# Reading a minibinder's interface with an addiction module protein

The target is an addiction module protein from Sphingomonadaceae, or possibly one domain of it. Its site is mostly helical and mixes acidic, polar and aromatic side chains.

Target sequence: MTAIRSFLLEALQRVVDGGDIEHEELDAAVPNPLTLDPVEKDAWQQLSNWADDADIRQRDANYATLKRDWMQDHIAALKANGS

Starting minibinder, 76 residues: NNYMPITQRDVNRLYNRVVGLLAAHGVSPDISDEEILEYIYENVEAMGLDEQSSAEDIEEATYEVFDRVREKLAAQ

Backbone model:
């Protein structure tokens, strides 16, 4: 498992567990998202969206729940792709 | 007047915010153009783009996002 894939899985799991991620951390770990494979790119994009949408998540519980469910889907996809 | 350009990153952020809201509220492909535009304009305001960017740049970004939303809904 690559260092970038390990980071994506850890960040996704962190968000699922009630944590957070900011653009600065994401950009530092993944400086060039064009190098990601399709499954990794989808996960990266979802984390990037999470870093942008805290205002929506704070006021809309259905939105926040859906976004966390999506994070779980990306965890599953990365684990299936990496086997 | 020191208007800031709307970047492709801004357009992508706007698009992703709108799509996420549509998904969270179970919006069908039958959603009206006006309803989609309301989601877009609400997020233009939430992102501060209406205070930072020209009306022409906002209109252009709005059309791009609207088209991408319709493409997304049609693919579902």
């Amino acid at each position: 498992m690559t260092a970038i894939r390990s980071f994506l899985l850890e960040a996704l799991q962190r968000v699922v567990d009630g944590g957070d991620i900011e653009h600065e951390e994401l950009d530092a770990a993944v400086p060039n998202p064009l190098t990601l494979d399709p499954v990794e790119k989808d996960a990266w994009q979802q984390l990037s969206n999470w870093a942008d949408d805290a205002d929506i998540r704070q006021r809309d519980a259905n939105y926040a729940t859906l976004k966390r469910d999506w994070m779980q889907d990306h965890i599953a996809a990365l684990k299936a792709n990496g086997s | 007047n020191n208007y800031m350009p709307i970047t492709q990153r801004d357009v992508n952020r706007l698009y992703n915010r709108v799509v996420g809201l549509l998904a969270a509220h179970g919006v069908s492909p039958d959603i009206s153009d006006e309803e989609i535009l309301e989601y877009i304009y609400e997020n233009v305001e939430a992102m501060g783009l209406d205070e930072q960017s020209s009306a022409e740049d906002i209109e252009e970004a709005t059309y791009e996002v609207f088209d991408r939303v319709r493409e997304k809904l049609a693919a579902q």

The binder presents its first helix to this site, facing the target's N49, the acidic D52, D55 and D60, and the hydrophobic I56, Y63 and W70. All structures and outcomes here come from computation, with no affinity measured. Each trial starts from the best design so far and is compared with it.

## The middle of helix 1 and the flank on helix 2

Q: The binder's G20, in helix 1, only grazes the target's Y63, L66 and W70. What does G20->D do?

A: Predicted binding is much weaker, and glycine stays. The variant cannot be placed reliably on the target, so no contacts explain the result.

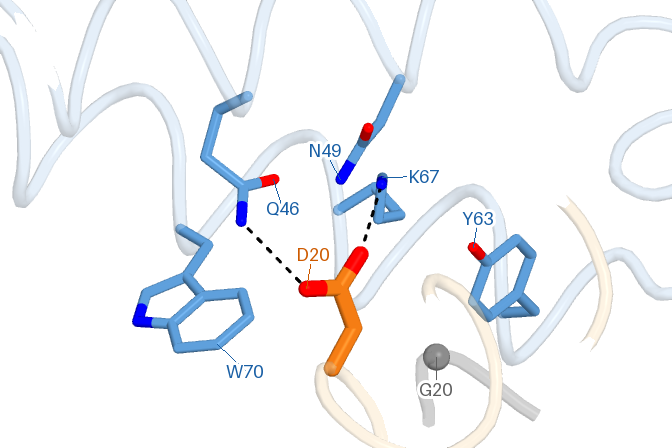
G20->D beside the target's Q46, N49, Y63, K67 and W70, with the old side chain gray, the new one orange and target residues blue. Only one of the repeated predictions is pictured each time, with dashes for its possible hydrogen bonds; the text goes by what most predictions agree on, which may be fewer bonds.

Q: On binder helix 2, E42 has no lasting contact with the target, and N43 brushes its I56. What follows from E42->D/N43->Q?

A: This variant is expected to be a stronger binder, and both mutations carry forward. D42 still makes no consistent contact, and Q43 still just brushes I56. The contacts do not explain the gain, and neither mutation can be credited alone.

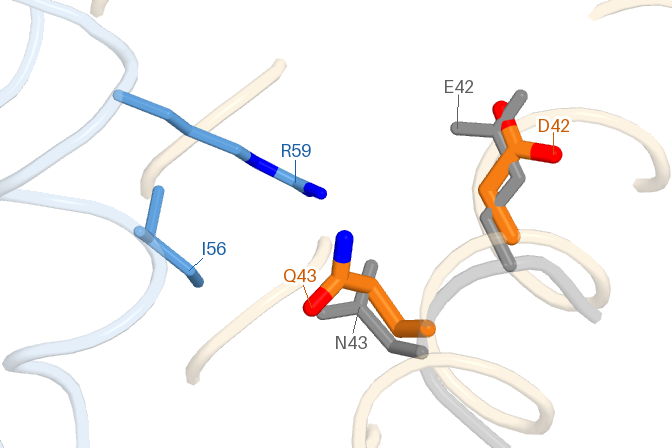
E42->D/N43->Q with the target's I56 and R59.

## The acidic patch and its neighbours

Q: In binder helix 1, R17 forms salt bridges with the target's D52 and D55, hydrogen-bonds to the D52 backbone and rests against I56. The binder's H25 hydrogen-bonds to the target's D60. How does R17->Y/H25->K fare?

A: It is expected to be a much weaker binder and is dropped. No reliable arrangement emerges. Tyrosine cannot replace arginine's charge, a plausible cause, though K25 may contribute.

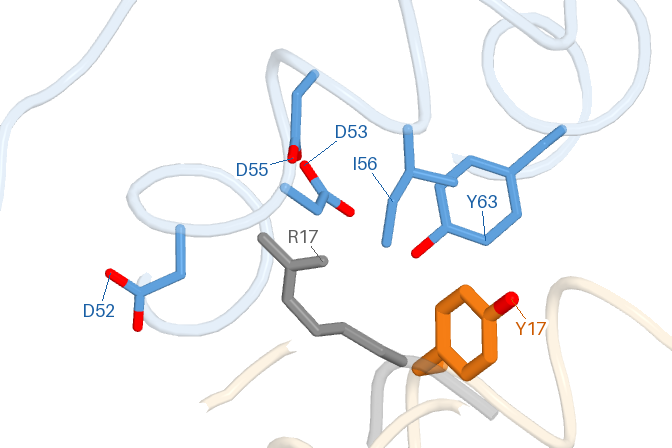
R17->Y among the target's D52, D53, D55, I56 and Y63.

Q: One turn before R17, the binder's R13 lies against the target's D52 and pairs with its charge. What about R13->Y/H25->K, which also replaces the partner of the target's D60?

A: Predicted binding is far weaker, and neither mutation is kept. The binder's placement is uncertain. Losing a salt bridge may matter, but this trial shares K25 with the previous one, so neither isolates an arginine.

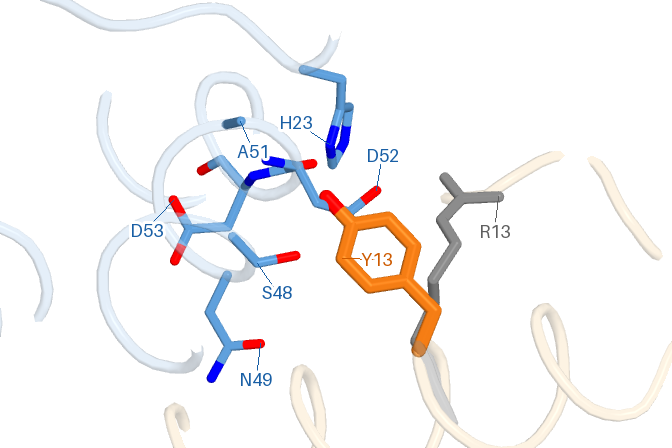
R13->Y, laid onto the earlier design's pose, near the target's N49, D52 and D53.

Q: What happens with R17->Q alone, at the binder position that engages the target's D52, D55 and I56?

A: Much weaker binding is predicted, so R17 remains. There is no dependable model of the complex. Glutamine can hydrogen-bond but is shorter and neutral, which suggests that this patch needs arginine's charge, its reach or both.

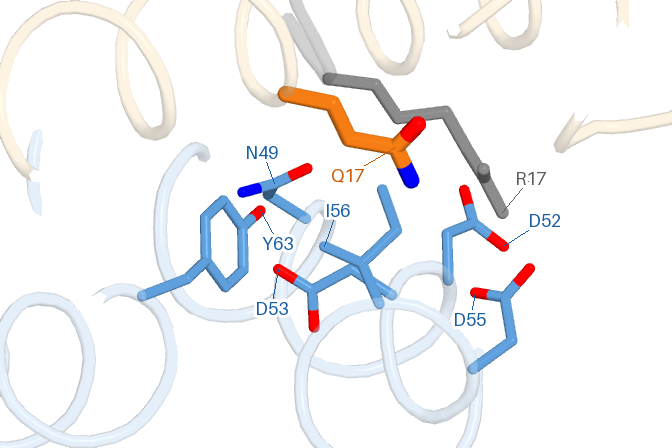
R17->Q with the target's D52, D55 and I56 among its neighbours.

## The hydrophobic patch

Q: The binder's L21, in helix 1, nestles against the target's I56 and Y63. What is the effect of L21->Y?

A: The variant is expected to be a far weaker binder, and leucine stays. Y21 only skims the target's D60 and Y63, although the binder's A24 gains packing against the target's L66. The larger, rigid ring probably fits poorly where leucine sits.

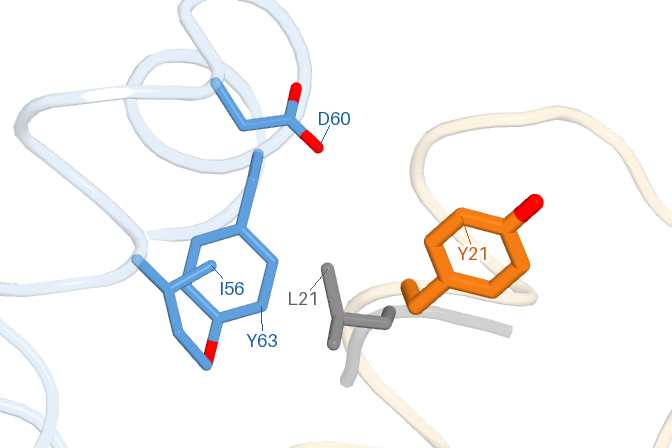
L21->Y beside the target's I56, D60 and Y63.

Q: The binder's R17 pairs with the target's D52 and D55, while L21 covers its I56 and Y63. Where does R17->I/L21->Y lead?

A: Predicted binding is much weaker, and the pair is discarded. No trustworthy pose is found. Isoleucine cannot form salt bridges, and Y21 is already unfavorable alone, so both may contribute.

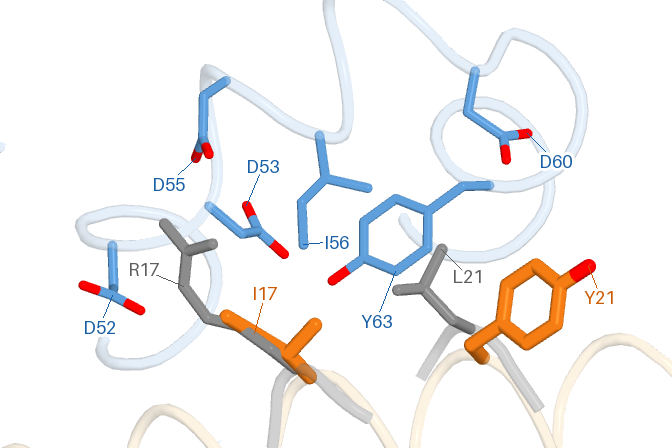
R17->I/L21->Y, laid onto the earlier design's pose, with the target's D52, D55, I56, D60 and Y63.

## Along the face of helix 1

Q: The binder's N16 sits against the target's N49 and hydrogen-bonds to it. How does N16->K compare?

A: A weaker binder is expected, so N16 is retained. K16 makes only glancing contact with the target's Q45 and N49. A compact amide seems to suit this polar spot better than a long, flexible, charged chain.

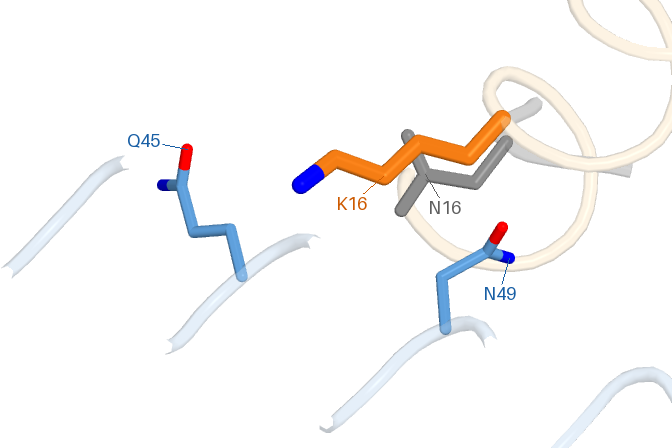
N16->K near the target's Q45 and N49.

Q: The binder's R13 forms a salt bridge with the target's D52, and Q43, on helix 2, lightly touches the target's I56. What does R13->K/Q43->Y bring?

A: It brings far weaker predicted binding and is set aside. The complex is too uncertain for contacts to be read. Lysine preserves the charge, so the cause may be the loss of arginine's broad hydrogen-bonding tip, the ring at 43 or both.

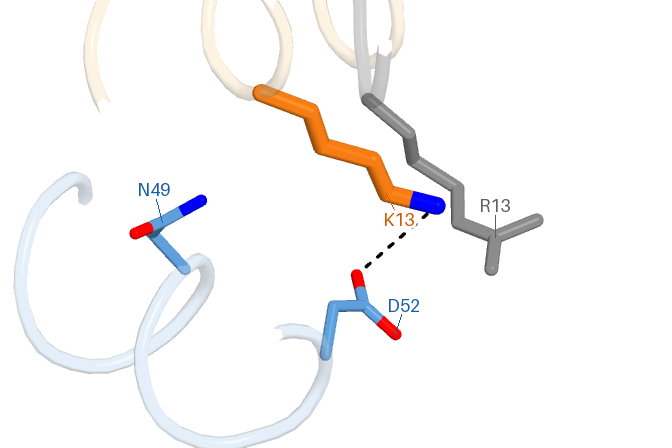
R13->K beside the target's N49 and D52.

Q: The binder's R13 pairs with the target's D52, and its A24 leans on the target's Y63. What comes of R13->M/A24->V?

A: This design is expected to be a much weaker binder and is not kept. M13 still lies against D52, without a salt bridge. V24 contacts the target's N62, Y63 and L66, but the binder's H25 loses its hydrogen bond to D60. The added packing apparently fails to repay the lost polar contacts, though the mutations cannot be separated.

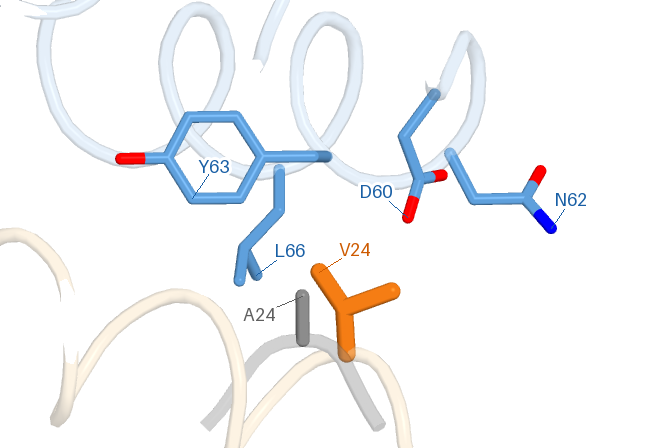
A24->V with the target's D60, N62, Y63 and L66.

Q: In the best design so far, G20 still grazes the target's Y63, L66 and W70. What does G20->D do here?

A: Predicted binding is stronger, and D20 carries forward with D42 and Q43. It forms a salt bridge with the target's K67, hydrogen-bonds to Q46 and N49, and fits against Y63 and W70. These gains seem to outweigh the nearby negative charge of the target's D53 and the loss of the binder's N16 hydrogen bond to N49.

The same mutation is strongly disfavored in the starting design, which differs only at 42 and 43. Its predicted effect therefore depends on that background, for reasons the contacts do not reveal.

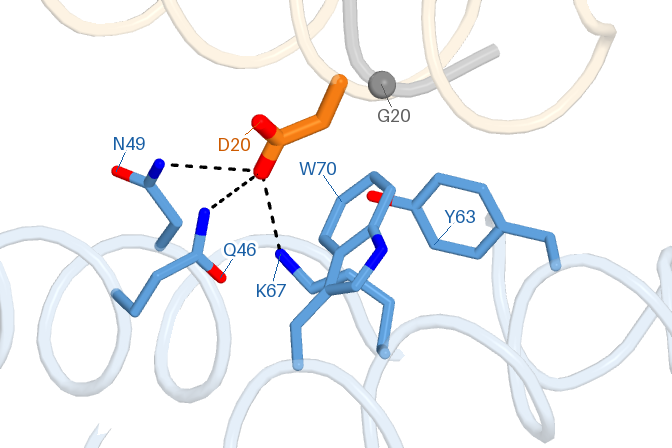
G20->D among the target's Q46, N49, Y63, K67 and W70.

## The aromatic patch and the supporting helices

Q: The binder's Q43, on helix 2, now brushes the target's I56 and R59. What follows from Q43->T?

A: Binding is predicted to be much weaker, so Q43 stays. The variant has no reliable placement. Threonine is shorter and less suited to helices, either of which might matter, but such light contacts hardly explain so large an effect.

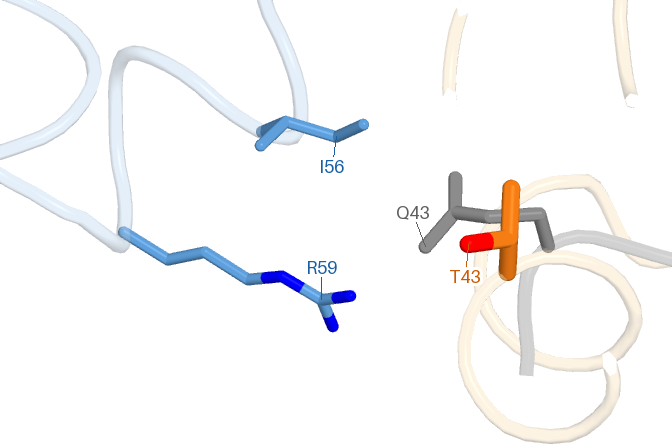
Q43->T near the target's I56 and R59.

Q: The binder's D20 engages the target's Q46, N49, Y63, K67 and W70, and its A23 rests on W70. How does D20->E/A23->T fare?

A: It is expected to be a weaker binder and is dropped. E20 keeps the K67 salt bridge, remains near D53 and hydrogen-bonds to N49 and Y63, but no longer to Q46. T23 still rests on W70. The longer acid may fit less well, or threonine may strain the helix.

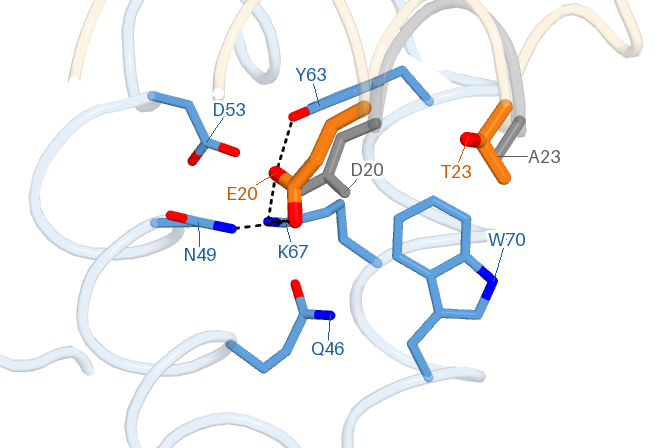
D20->E/A23->T with the target's Q46, N49, D53, Y63, K67 and W70.

Q: What does Q43->S do, given the binder glutamine's light contact with the target's I56 and R59?

A: Predicted binding is far weaker, and glutamine is retained. S43 has no persistent target contact. On binder helix 1, R17 loses its D52 salt bridge and approaches the positive R59, D20 loses its bond to Q46, and L21 loses its packing against Y63. Together with the threonine result, this suggests that glutamine's length helps seat the main interface.

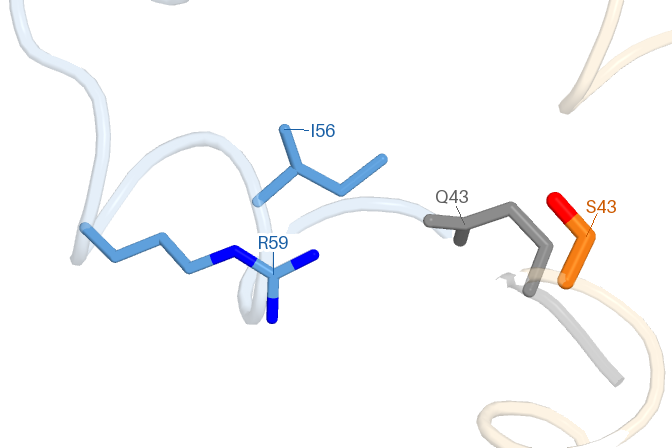
Q43->S beside the target's I56 and R59.

Q: The binder's A61, in helix 3, has no regular contact with the target. What about A61->V?

A: Predicted binding is about the same, and A61 stays. V61 likewise makes no regular contact, probably because this position lies away from the site.

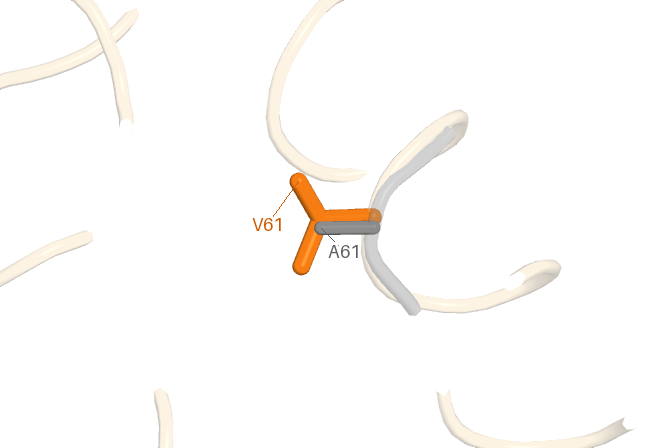
A61->V, with no target residue close enough to be drawn.

Q: The binder's D20 bonds with the target's Q46, N49 and K67, and its A24 lies against Y63 and W70. What results from D20->T/A24->W?

A: A much weaker binder is expected, and the pair is rejected. No dependable complex emerges. Threonine gives up the charge that pairs with K67, and tryptophan may crowd the target's rings, but neither effect is isolated.

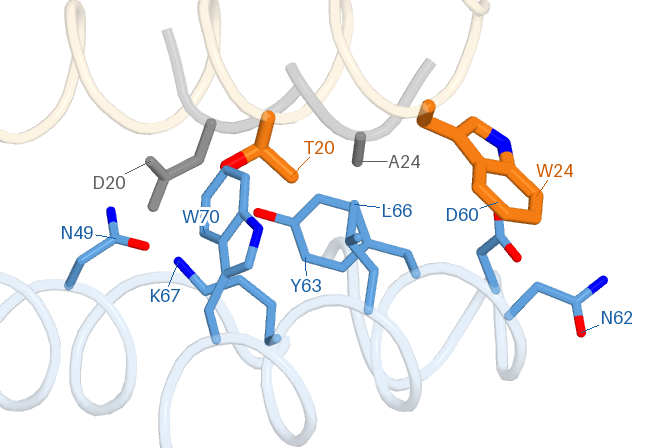
D20->T/A24->W near the target's N49, Y63, L66, K67 and W70.

## The whole interface

The overall best design carries G20->D/E42->D/N43->Q and is expected to be a much stronger binder than the start.

Final sequence: NNYMPITQRDVNRLYNRVVDLLAAHGVSPDISDEEILEYIYDQVEAMGLDEQSSAEDIEEATYEVFDRVREKLAAQ

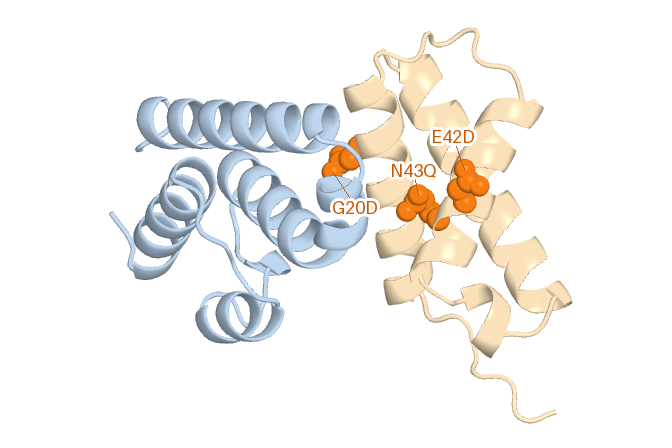
The final complex, with the target pale blue, the binder pale orange and the side chains that differ from the start as orange spheres.

The predictions favor a binder whose first helix carries the interface. Arginines at 13 and 17 meet the target's acidic patch at D52 and D55, with clearer evidence for R17, since R13 is never changed alone. Asparagine at 16 lies against the target's N49, and leucine at 21 covers I56 and Y63. Alanines at 23 and 24 fit against the aromatic patch, and histidine at 25 reaches D60, though these positions are tested only in paired mutations.

Aspartate at binder position 20 is favored for its links to the target's Q46, N49 and K67, provided helix 2 carries the D42/Q43 pair. Glutamine at 43 matters more than its faint contacts imply. The predictions argue against neutral replacements for the arginines, lysine at 16, tyrosine at 21, short side chains at 43 and, more tentatively, added bulk at 23 or 24.